Engineer: The target is a pentapeptide repeat-containing protein from Eubacteriales: MCKFTISGECFFEECSLKGCNFKDINFASTQFNRCNLSKADFRGAYGYNIDINSNILKKAKFSFPEVTSLLSSLDIIID

The starting antibody Fv, with heavy (HC) and light (LC) chains each numbered sequentially, is: VH: QVQLQESGAEVMKPGASVKISCKATGYTITDAYTEWVKQRPGHGLEWIGEIIPEEDVTYYNEKFKGKATFTADTSSNTAYMQLSSLTSEDSAVYYCARYRGGTSYWGQGTTLTVSS VL: DIELTQSPATLSVTPGDSVSLSCRASQSISFLLHWYQQKSHESPRLLIKYADELESGIPSRFSGSGSGTDFTLSINSVETEDFGMYFCQQYKKAPYTFGGGTKLEIK

Co-folded model of the target and the binder:
């Protein structure tokens, strides 16, 4: 279920996206909340906002360097 | 016709363990998250965590890690929460609930009393 | 953790009054907020989901509004069955915390 914020950003809330092919997609700051992303393929994708603490990511595929965006869930400083 | 039936009230001694059951009817527990919530007078509602049995995934509130353990038996359509090393702080009403775009169905609550 | 602050703690009203209950989040939760009613000796009941969507079977005198950090539950013309506790809960980031509640009581 994709919803739009006041600023027009897309949210995926409670979506079953298991095994979905998202290769090379520009998500344009799309947020994923409480989604099942197990086995989903994000290689080459960018612009996603995925909180590792609220989404299922078992065996999901990612590419460097965009996978480092997942670290934002840890409230750490990366320079 | 969705219903969540919890196990009955429990009186336990400090240091013991208890296992609360949550039997679902009207839906299959693999189709939804089962939430667990603690309610104490004066402390409101506290989210303990959740389980999604299809993915064998659990999420725990850090406050309850080591205290609560979730399991599910899909053959009996029943979710379980075990509370270990009980103290008086664990005395509360415990709810299981089904989350599916909001927590729309709640068990009747299980009252746990821990007393020496 | 995301803290939810509900105000007022207690709201005393006469049936027929219209009221608003506040829930404020310590950081933005977008629209990922649900409202529950809990009557004495009962389990909570979902009223409003995603800040403003009325749950099926809930009377239309209930409505929700807000986004970001400031949210409101409104009851137009309170009825006697509406007295009880009201909680908000955020679903943006685990742990999915609740507000401390607002008690709606008869004046």
């Amino acid at each position: 279920m994709c919803k739009f914020t006041i600023s027009g950003e897309c949210f995926f809330e409670e979506c079953s996206l298991k095994g979905c092919n998202f290769k090379d997609i520009n998500f344009a700051s799309t947020q994923f909340n409480r989604c099942n992303l197990s086995k989903a393929d994000f290689r080459g994708a960018y612009g996603y906002n995925i909180d590792i603490n609220s989404n299922i990511l078992k065996k999901a595929k990612f590419s460097f360097p965009e996978v480092t965006s997942l670290l934002s869930s840890l409230d750490i400083i990366i320079d | 016709q969705v219903q969540l039936q919890e196990s009955g009230a429990e009186v336990m001694k400090p240091g013991a363990s208890v296992k609360i059951s949550c039997k679902a009817t009207g839906y299959t527990i693999t189709d939804a998250y089962t939430e667990w919530v603690k309610q104490r007078p004066g402390h409101g509602l506290e989210w303990i965590g959740e389980i999604i049995p299809e993915e064998d995934v659990t999420y725990y509130n850090e406050k309850f890690k080591g205290k609560a353990t979730f399991t599910a038996d899909t053959s009996s359509n029943t979710a379980y929460m075990q509370l270990s090393s009980l103290t008086s702080e664990d005395s509360a009403v415990y709810y299981c609930a089904r989350y599916r775009g909001g927590t729309s169905y709640w068990g009747q609550g299980t009252t746990l009393t821990v007393s020496s | 953790d995301i803290e939810l602050t509900q105000s007022p703690a207690t709201l005393s009203v006469t049936p027929g009054d219209s009221v608003s209950l506040s829930c404020r989040a310590s950081q933005s939760i977008s629209f990922l907020l649900h409202w529950y009613q809990q009557k004495s000796h009962e389990s909570p009941r979902l009223l409003i989901k995603y800040a403003d969507e009325l749950e099926s079977g809930i009377p239309s005198r209930f409505s929700g509004s807000g986004s970001g950090t400031d949210f409101t539950l409104s009851i137009n013309s309170v009825e006697t069955e509406d007295f009880g506790m009201y909680f908000c809960q955020q679903y943006k980031k685990a742990p999915y915390t609740f507000g401390g509640g607002t008690k709606l009581e008869i004046k």

Analyst: All structures and binding outcomes here are computed predictions, and none has been measured.

Engineer: HC Ile52 rests against target Ile56, LC Phe31 against target Lys3 and Phe11, and LC Tyr50 against target Lys3 and Glu13. Tell me whether HC I52V with LC F31L and Y50F affects binding.

Analyst: It seems to: predicted binding weakens, with no reliable pose. Trimming these side chains may loosen the fit.

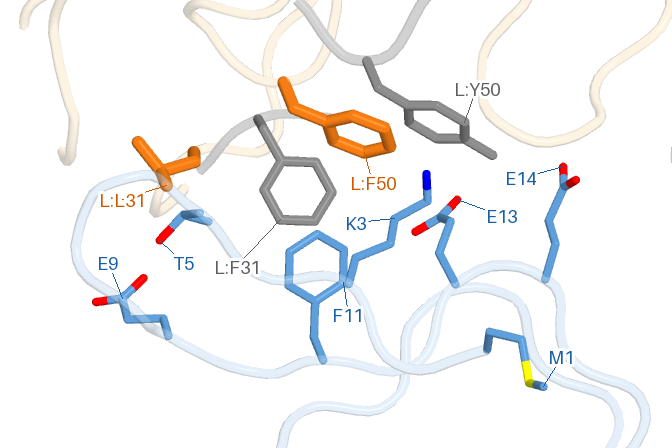
LC Y50F and F31L near target Lys3, Phe11 and Glu13, with old side chains gray, new ones orange and target residues blue. Each close-up shows one of several predicted models, with close polar atoms joined by dashes; the text goes by what most predictions agree on, which may be fewer bonds.

Engineer: HC Glu55 salt-bridges target Lys18 and hydrogen-bonds to Asn36, while LC Leu32 touches target Phe11, Glu13 and Asn33. With HC E55L and LC L32Y, is binding tightened or loosened?

Analyst: Loosened, by the look of the prediction, and the pose is uncertain. Leucine cannot replace those polar bonds, and tyrosine may crowd its site.

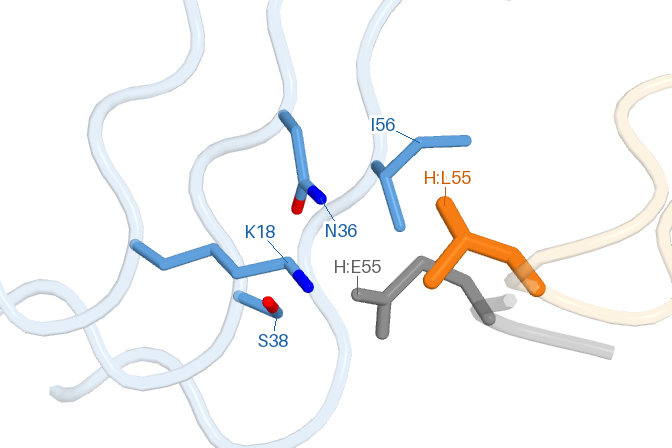
HC E55L beside target Lys18, Asn36, Ser38 and Ile56.

Engineer: HC Tyr33 lies against target Arg34, and HC Arg100 grazes target Glu14. Do HC Y33D and R100Y reduce the hold?

Analyst: Yes, the predicted hold is reduced, and no dependable pose emerges. Adding an acid and removing a base might be unfavorable near Glu14.

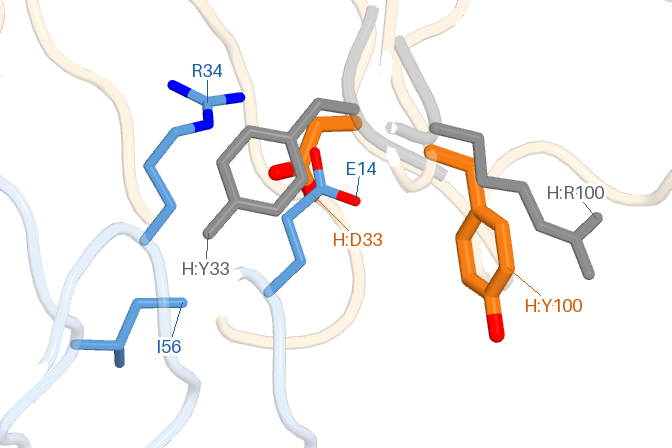
HC Y33D and R100Y, laid onto the earlier design's pose, near target Glu14, Arg34 and Ile56.

Engineer: HC Asp56 skims target Lys58, and LC Leu32 sits against target Phe11, Glu13 and Asn33. Tell me whether HC D56Q with LC L32F affects binding.

Analyst: It seems to: modelled binding weakens, without a trustworthy pose. Both variants with a ring at LC 32 lose ground, hinting at limited room, though neither isolates it.

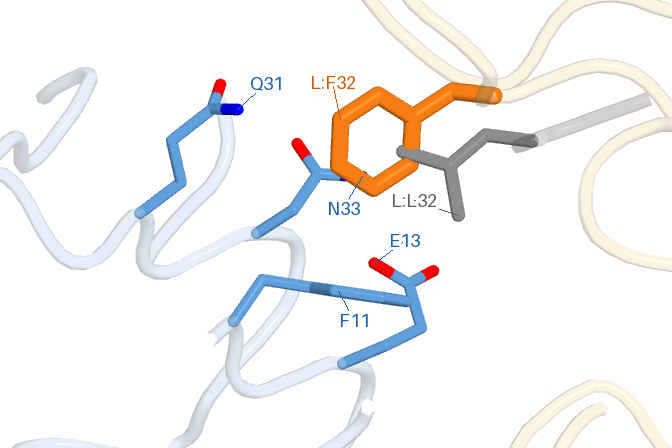
LC L32F beside target Phe11, Glu13, Gln31 and Asn33.

Engineer: LC Tyr91 and Tyr96 both lean on target Arg34. Tyr96 also hydrogen-bonds to it, and Tyr91 makes a backbone bond with target Asn33. With LC Y91F and Y96Q, is binding tightened or loosened?

Analyst: Loosened, as modelled, and the pose is unresolved. Losing the Tyr96 ring may leave Arg34 poorly supported.

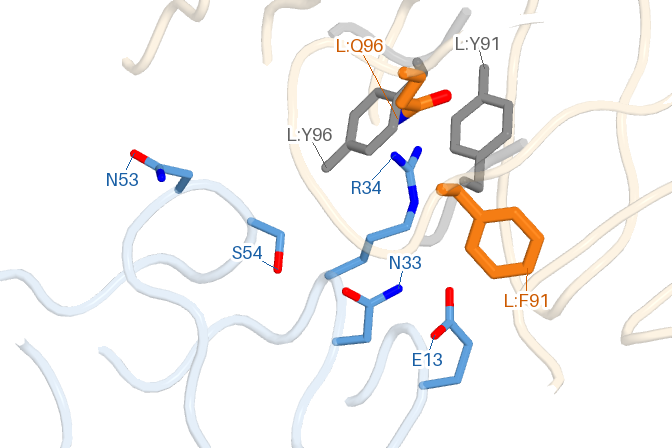
LC Y91F and Y96Q near target Asn33 and Arg34.

Engineer: HC Tyr59 hydrogen-bonds to the backbone of target Asn55, and LC Tyr91 meets target Asn33 and Arg34. Do HC Y59W and LC Y91N reduce the hold?

Analyst: No, the predicted hold becomes firmer, making this the running best. HC Trp59 lies against target Asn53, and LC Asn91 hydrogen-bonds to Arg34, while LC Tyr96 loses that bond. The broader ring or the compact polar amide could be responsible.

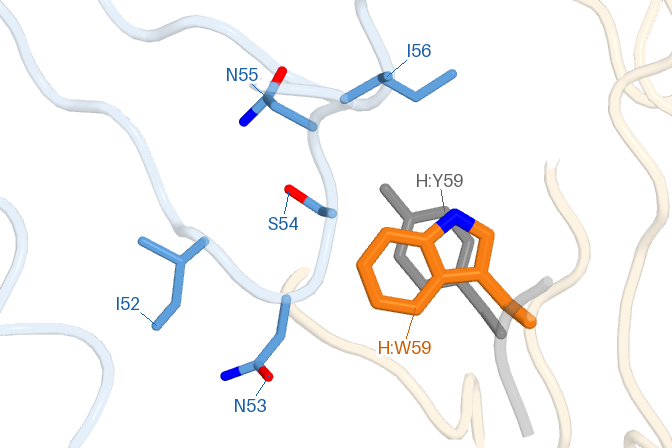
HC Y59W beside the target stretch from Ile52 to Ile56.

Engineer: LC Gln27 has no stable contact, LC Asp52 touches target Ile6, and LC Lys93 touches target Asn53. Tell me whether LC Q27L, D52S and K93Y affect binding.

Analyst: They seem to: computed binding weakens. LC Leu27 stays clear, Ser52 only grazes Ile6, and Tyr93 settles against target Asp51 and Ser73. Those contacts perhaps fail to replace the old ones.

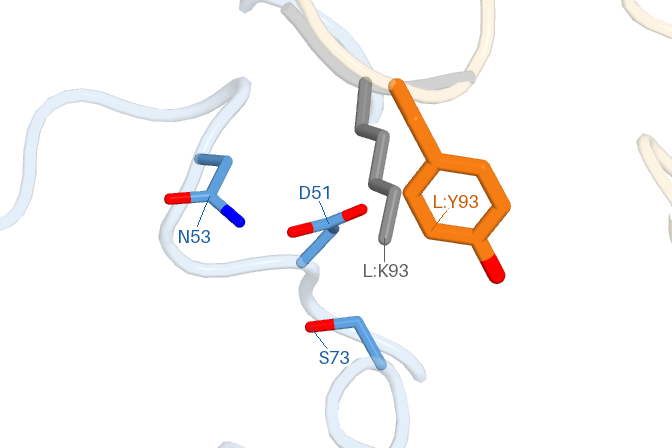
LC K93Y near target Asp51, Asn53 and Ser73.

Engineer: HC Gly101 makes a backbone hydrogen bond with target Glu14, and LC Lys92 brushes target Asn33 and Ser54. With HC G101K and LC K92R, is binding tightened or loosened?

Analyst: Seemingly neither, in the prediction, so the running best stays. HC Lys101 keeps the backbone bond and LC Arg92 hydrogen-bonds to target Gln31, but HC Arg100 slips off Glu14. Gains and losses may cancel.

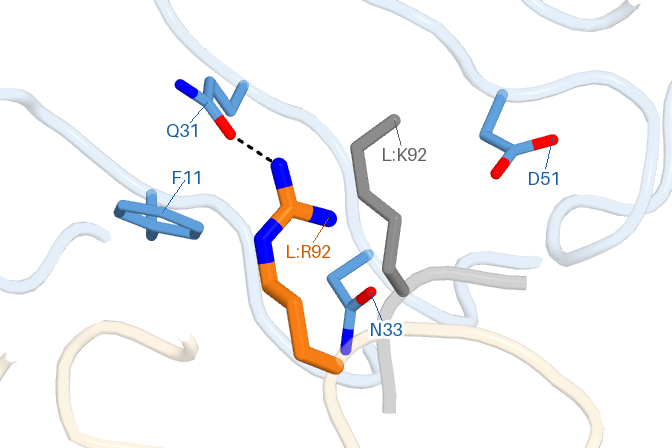
LC K92R near target Phe11, Gln31, Asn33 and Asp51.

Engineer: HC Thr28 has no lasting contact. HC Tyr99 hydrogen-bonds to target Glu13 and touches Glu14 and Arg34, and HC Gly101 has its backbone bond with Glu14. Do HC T28S, Y99S and G101H reduce the hold?

Analyst: No, the modelled hold becomes firmer, and all three carry forward. HC Ser28 stays clear, Ser99 hydrogen-bonds to Arg34, and His101 adds packing against Glu14. LC Tyr96 regains its Arg34 bond, though HC Glu35 loses its salt bridge there. Redistributing bulk within CDR-H3 plausibly improves the fit.

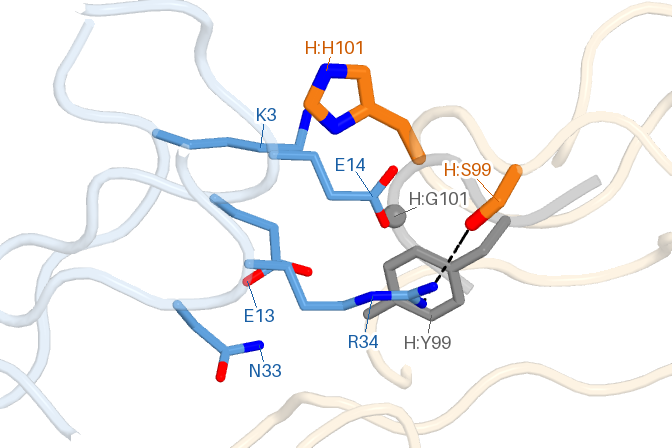
HC Y99S and G101H near target Glu13, Glu14 and Arg34.

Engineer: HC Asp56 is just within reach of target Lys58, and HC Val57 rests on target Ile56. Tell me whether HC D56E and V57P affect binding.

Analyst: They seem to: predicted binding weakens. HC Glu56 hydrogen-bonds to target Asn36, and both new residues touch Ile56. However, HC Ile52 leaves Ile56 and HC Glu55 loses its bond to target Ser38, suggesting a distorted CDR-H2.

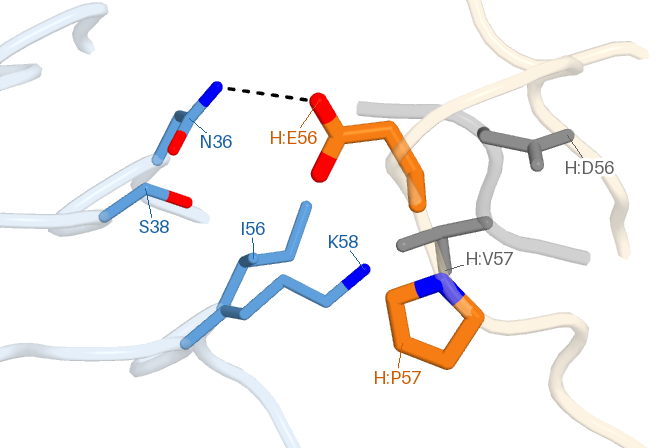
HC V57P and D56E near target Asn36, Ser38, Ile56 and Lys58.

Engineer: HC Gly102 grazes target Glu14, and LC Tyr96 both supports and hydrogen-bonds to target Arg34. With HC G102F and LC Y96K, is binding tightened or loosened?

Analyst: Greatly loosened, by the look of the prediction, with no credible pose. Lysine may repel Arg34, and phenylalanine may not fit in glycine's place.

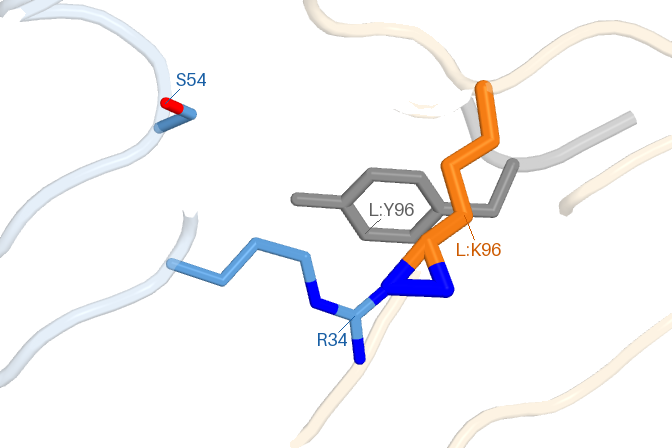
LC Y96K near target Arg34 and Ser54.

Engineer: HC Tyr33 now only skims target Arg34, Cys35, Asn36 and Ile56, and LC Lys92 brushes target Asn33. Do HC Y33T and LC K92R reduce the hold?

Analyst: No, the computed hold becomes firmer, and both join the running best. HC Thr33 makes no consistent contact, while LC Arg92 hydrogen-bonds to target Gln31 and Asn33. Arginine's branched tip suits these amides, but K92R brought no gain alongside G101K, so Y33T or the changed background may matter.

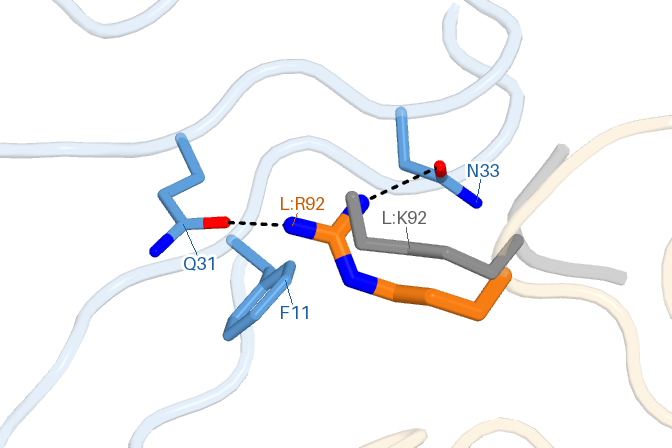
LC K92R beside target Phe11, Gln31 and Asn33.

Engineer: LC Arg92 bonds to target Gln31 and Asn33, and LC Tyr96 to target Arg34. Tell me whether LC R92Y and Y96E affect binding.

Analyst: They seem to: predicted binding weakens sharply. LC Tyr92 lies against target Phe11, and Glu96 salt-bridges Arg34, but LC Asn91 loses hydrogen bonds to target Glu13 and Glu14. The new charge pairing apparently cannot offset the lost bonds and packing.

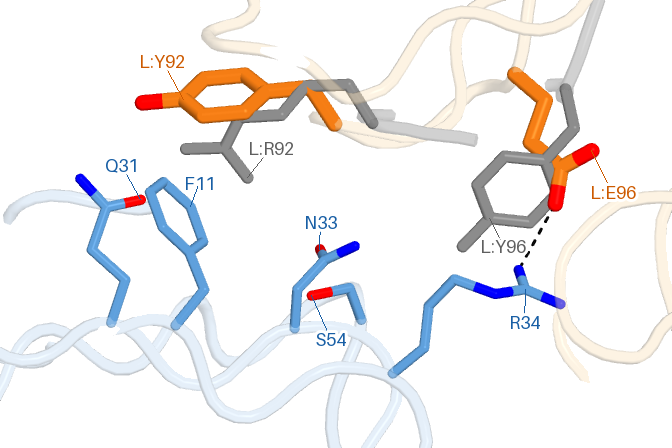
LC R92Y and Y96E near target Phe11, Gln31, Asn33 and Arg34.

Engineer: HC Trp59 rests on target Asn53, and LC Tyr96 holds target Arg34. With HC W59L and LC Y96L, is binding tightened or loosened?

Analyst: Much loosened, as modelled. HC Leu59 loses steady contact, and LC Leu96 touches Arg34 but cannot hydrogen-bond to it. Both sites may need a large, partly polar ring.

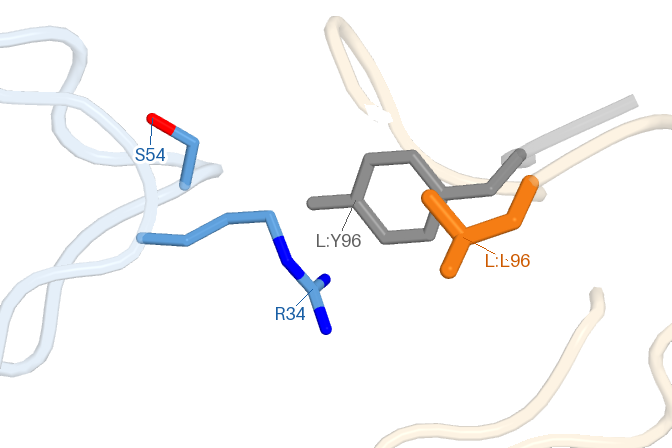
LC Y96L beside target Arg34 and Ser54.

Engineer: HC Glu50 salt-bridges target Arg34, and HC Arg100 just reaches target Glu14. Do HC E50W and R100H reduce the hold?

Analyst: Yes, the predicted hold is reduced. HC His100 still grazes Glu14, while Trp50 hardly meets Arg34 and Trp59 leaves target Asn53. Losing Glu50's charge is a likely cost, even though HC Glu35 resumes its bridge to Arg34.

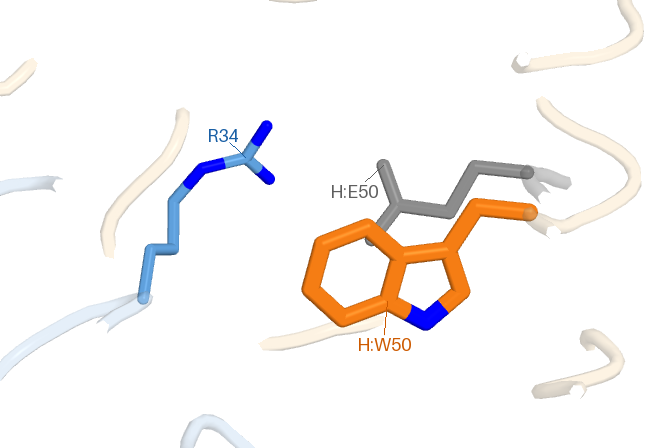
HC E50W beside target Arg34.

Engineer: HC Arg100 skims target Glu14, and LC Ser30 touches target Phe11. Tell me whether HC R100K and LC S30W affect binding.

Analyst: They seem to: predicted binding improves, giving a new running best. HC Lys100 remains marginal, while LC Trp30 covers Phe11 and target Gln31. That broader packing may outweigh the loss of hydrogen bonds to target Glu13 and of HC Glu54's bridge to target Lys18.

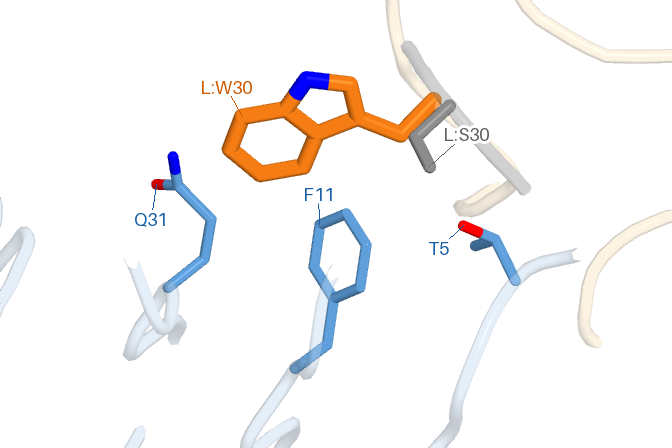
LC S30W near target Thr5, Phe11 and Gln31.

Engineer: Which design is best overall?

Analyst: That one, carrying HC T28S, Y33T, Y59W, Y99S, R100K and G101H with LC S30W, Y91N and K92R. It is predicted to bind far better than the start, with moderate confidence in its interface: VH: QVQLQESGAEVMKPGASVKISCKATGYSITDATTEWVKQRPGHGLEWIGEIIPEEDVTWYNEKFKGKATFTADTSSNTAYMQLSSLTSEDSAVYYCARSKHGTSYWGQGTTLTVSS VL: DIELTQSPATLSVTPGDSVSLSCRASQSIWFLLHWYQQKSHESPRLLIKYADELESGIPSRFSGSGSGTDFTLSINSVETEDFGMYFCQQNRKAPYTFGGGTKLEIK

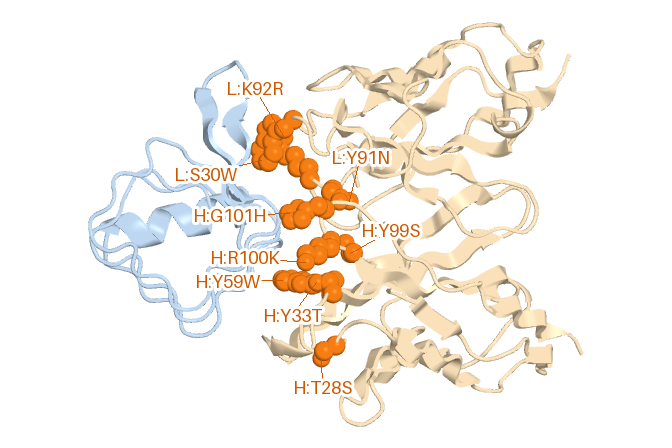
The whole final complex, with the target pale blue, the binder pale orange and side chains that differ from the start as orange spheres.

Engineer: What does this target want from a binder?

Analyst: The predictions favor surrounding target Arg34 with an acid at HC 50, a small amide at LC 91 and tyrosine at LC 96. They favor aromatics at LC 30 and 31 over target Phe11, tryptophan at HC 59 against target Asn53, and histidine at HC 101 against target Glu14. HC Glu55 supplies polar bonds to target Lys18, Asn36 and Ser38, while HC Ile52 and Val57 give nonpolar cover to target Ile56. LC Arg92 is less certain, as its bonds are not evident in the final model.

They argue against replacing LC Tyr96, putting rings at LC 32 or proline at HC 57, and removing the acids at HC 50 and 55. Every variant combines mutations, so these single-position preferences remain inferences.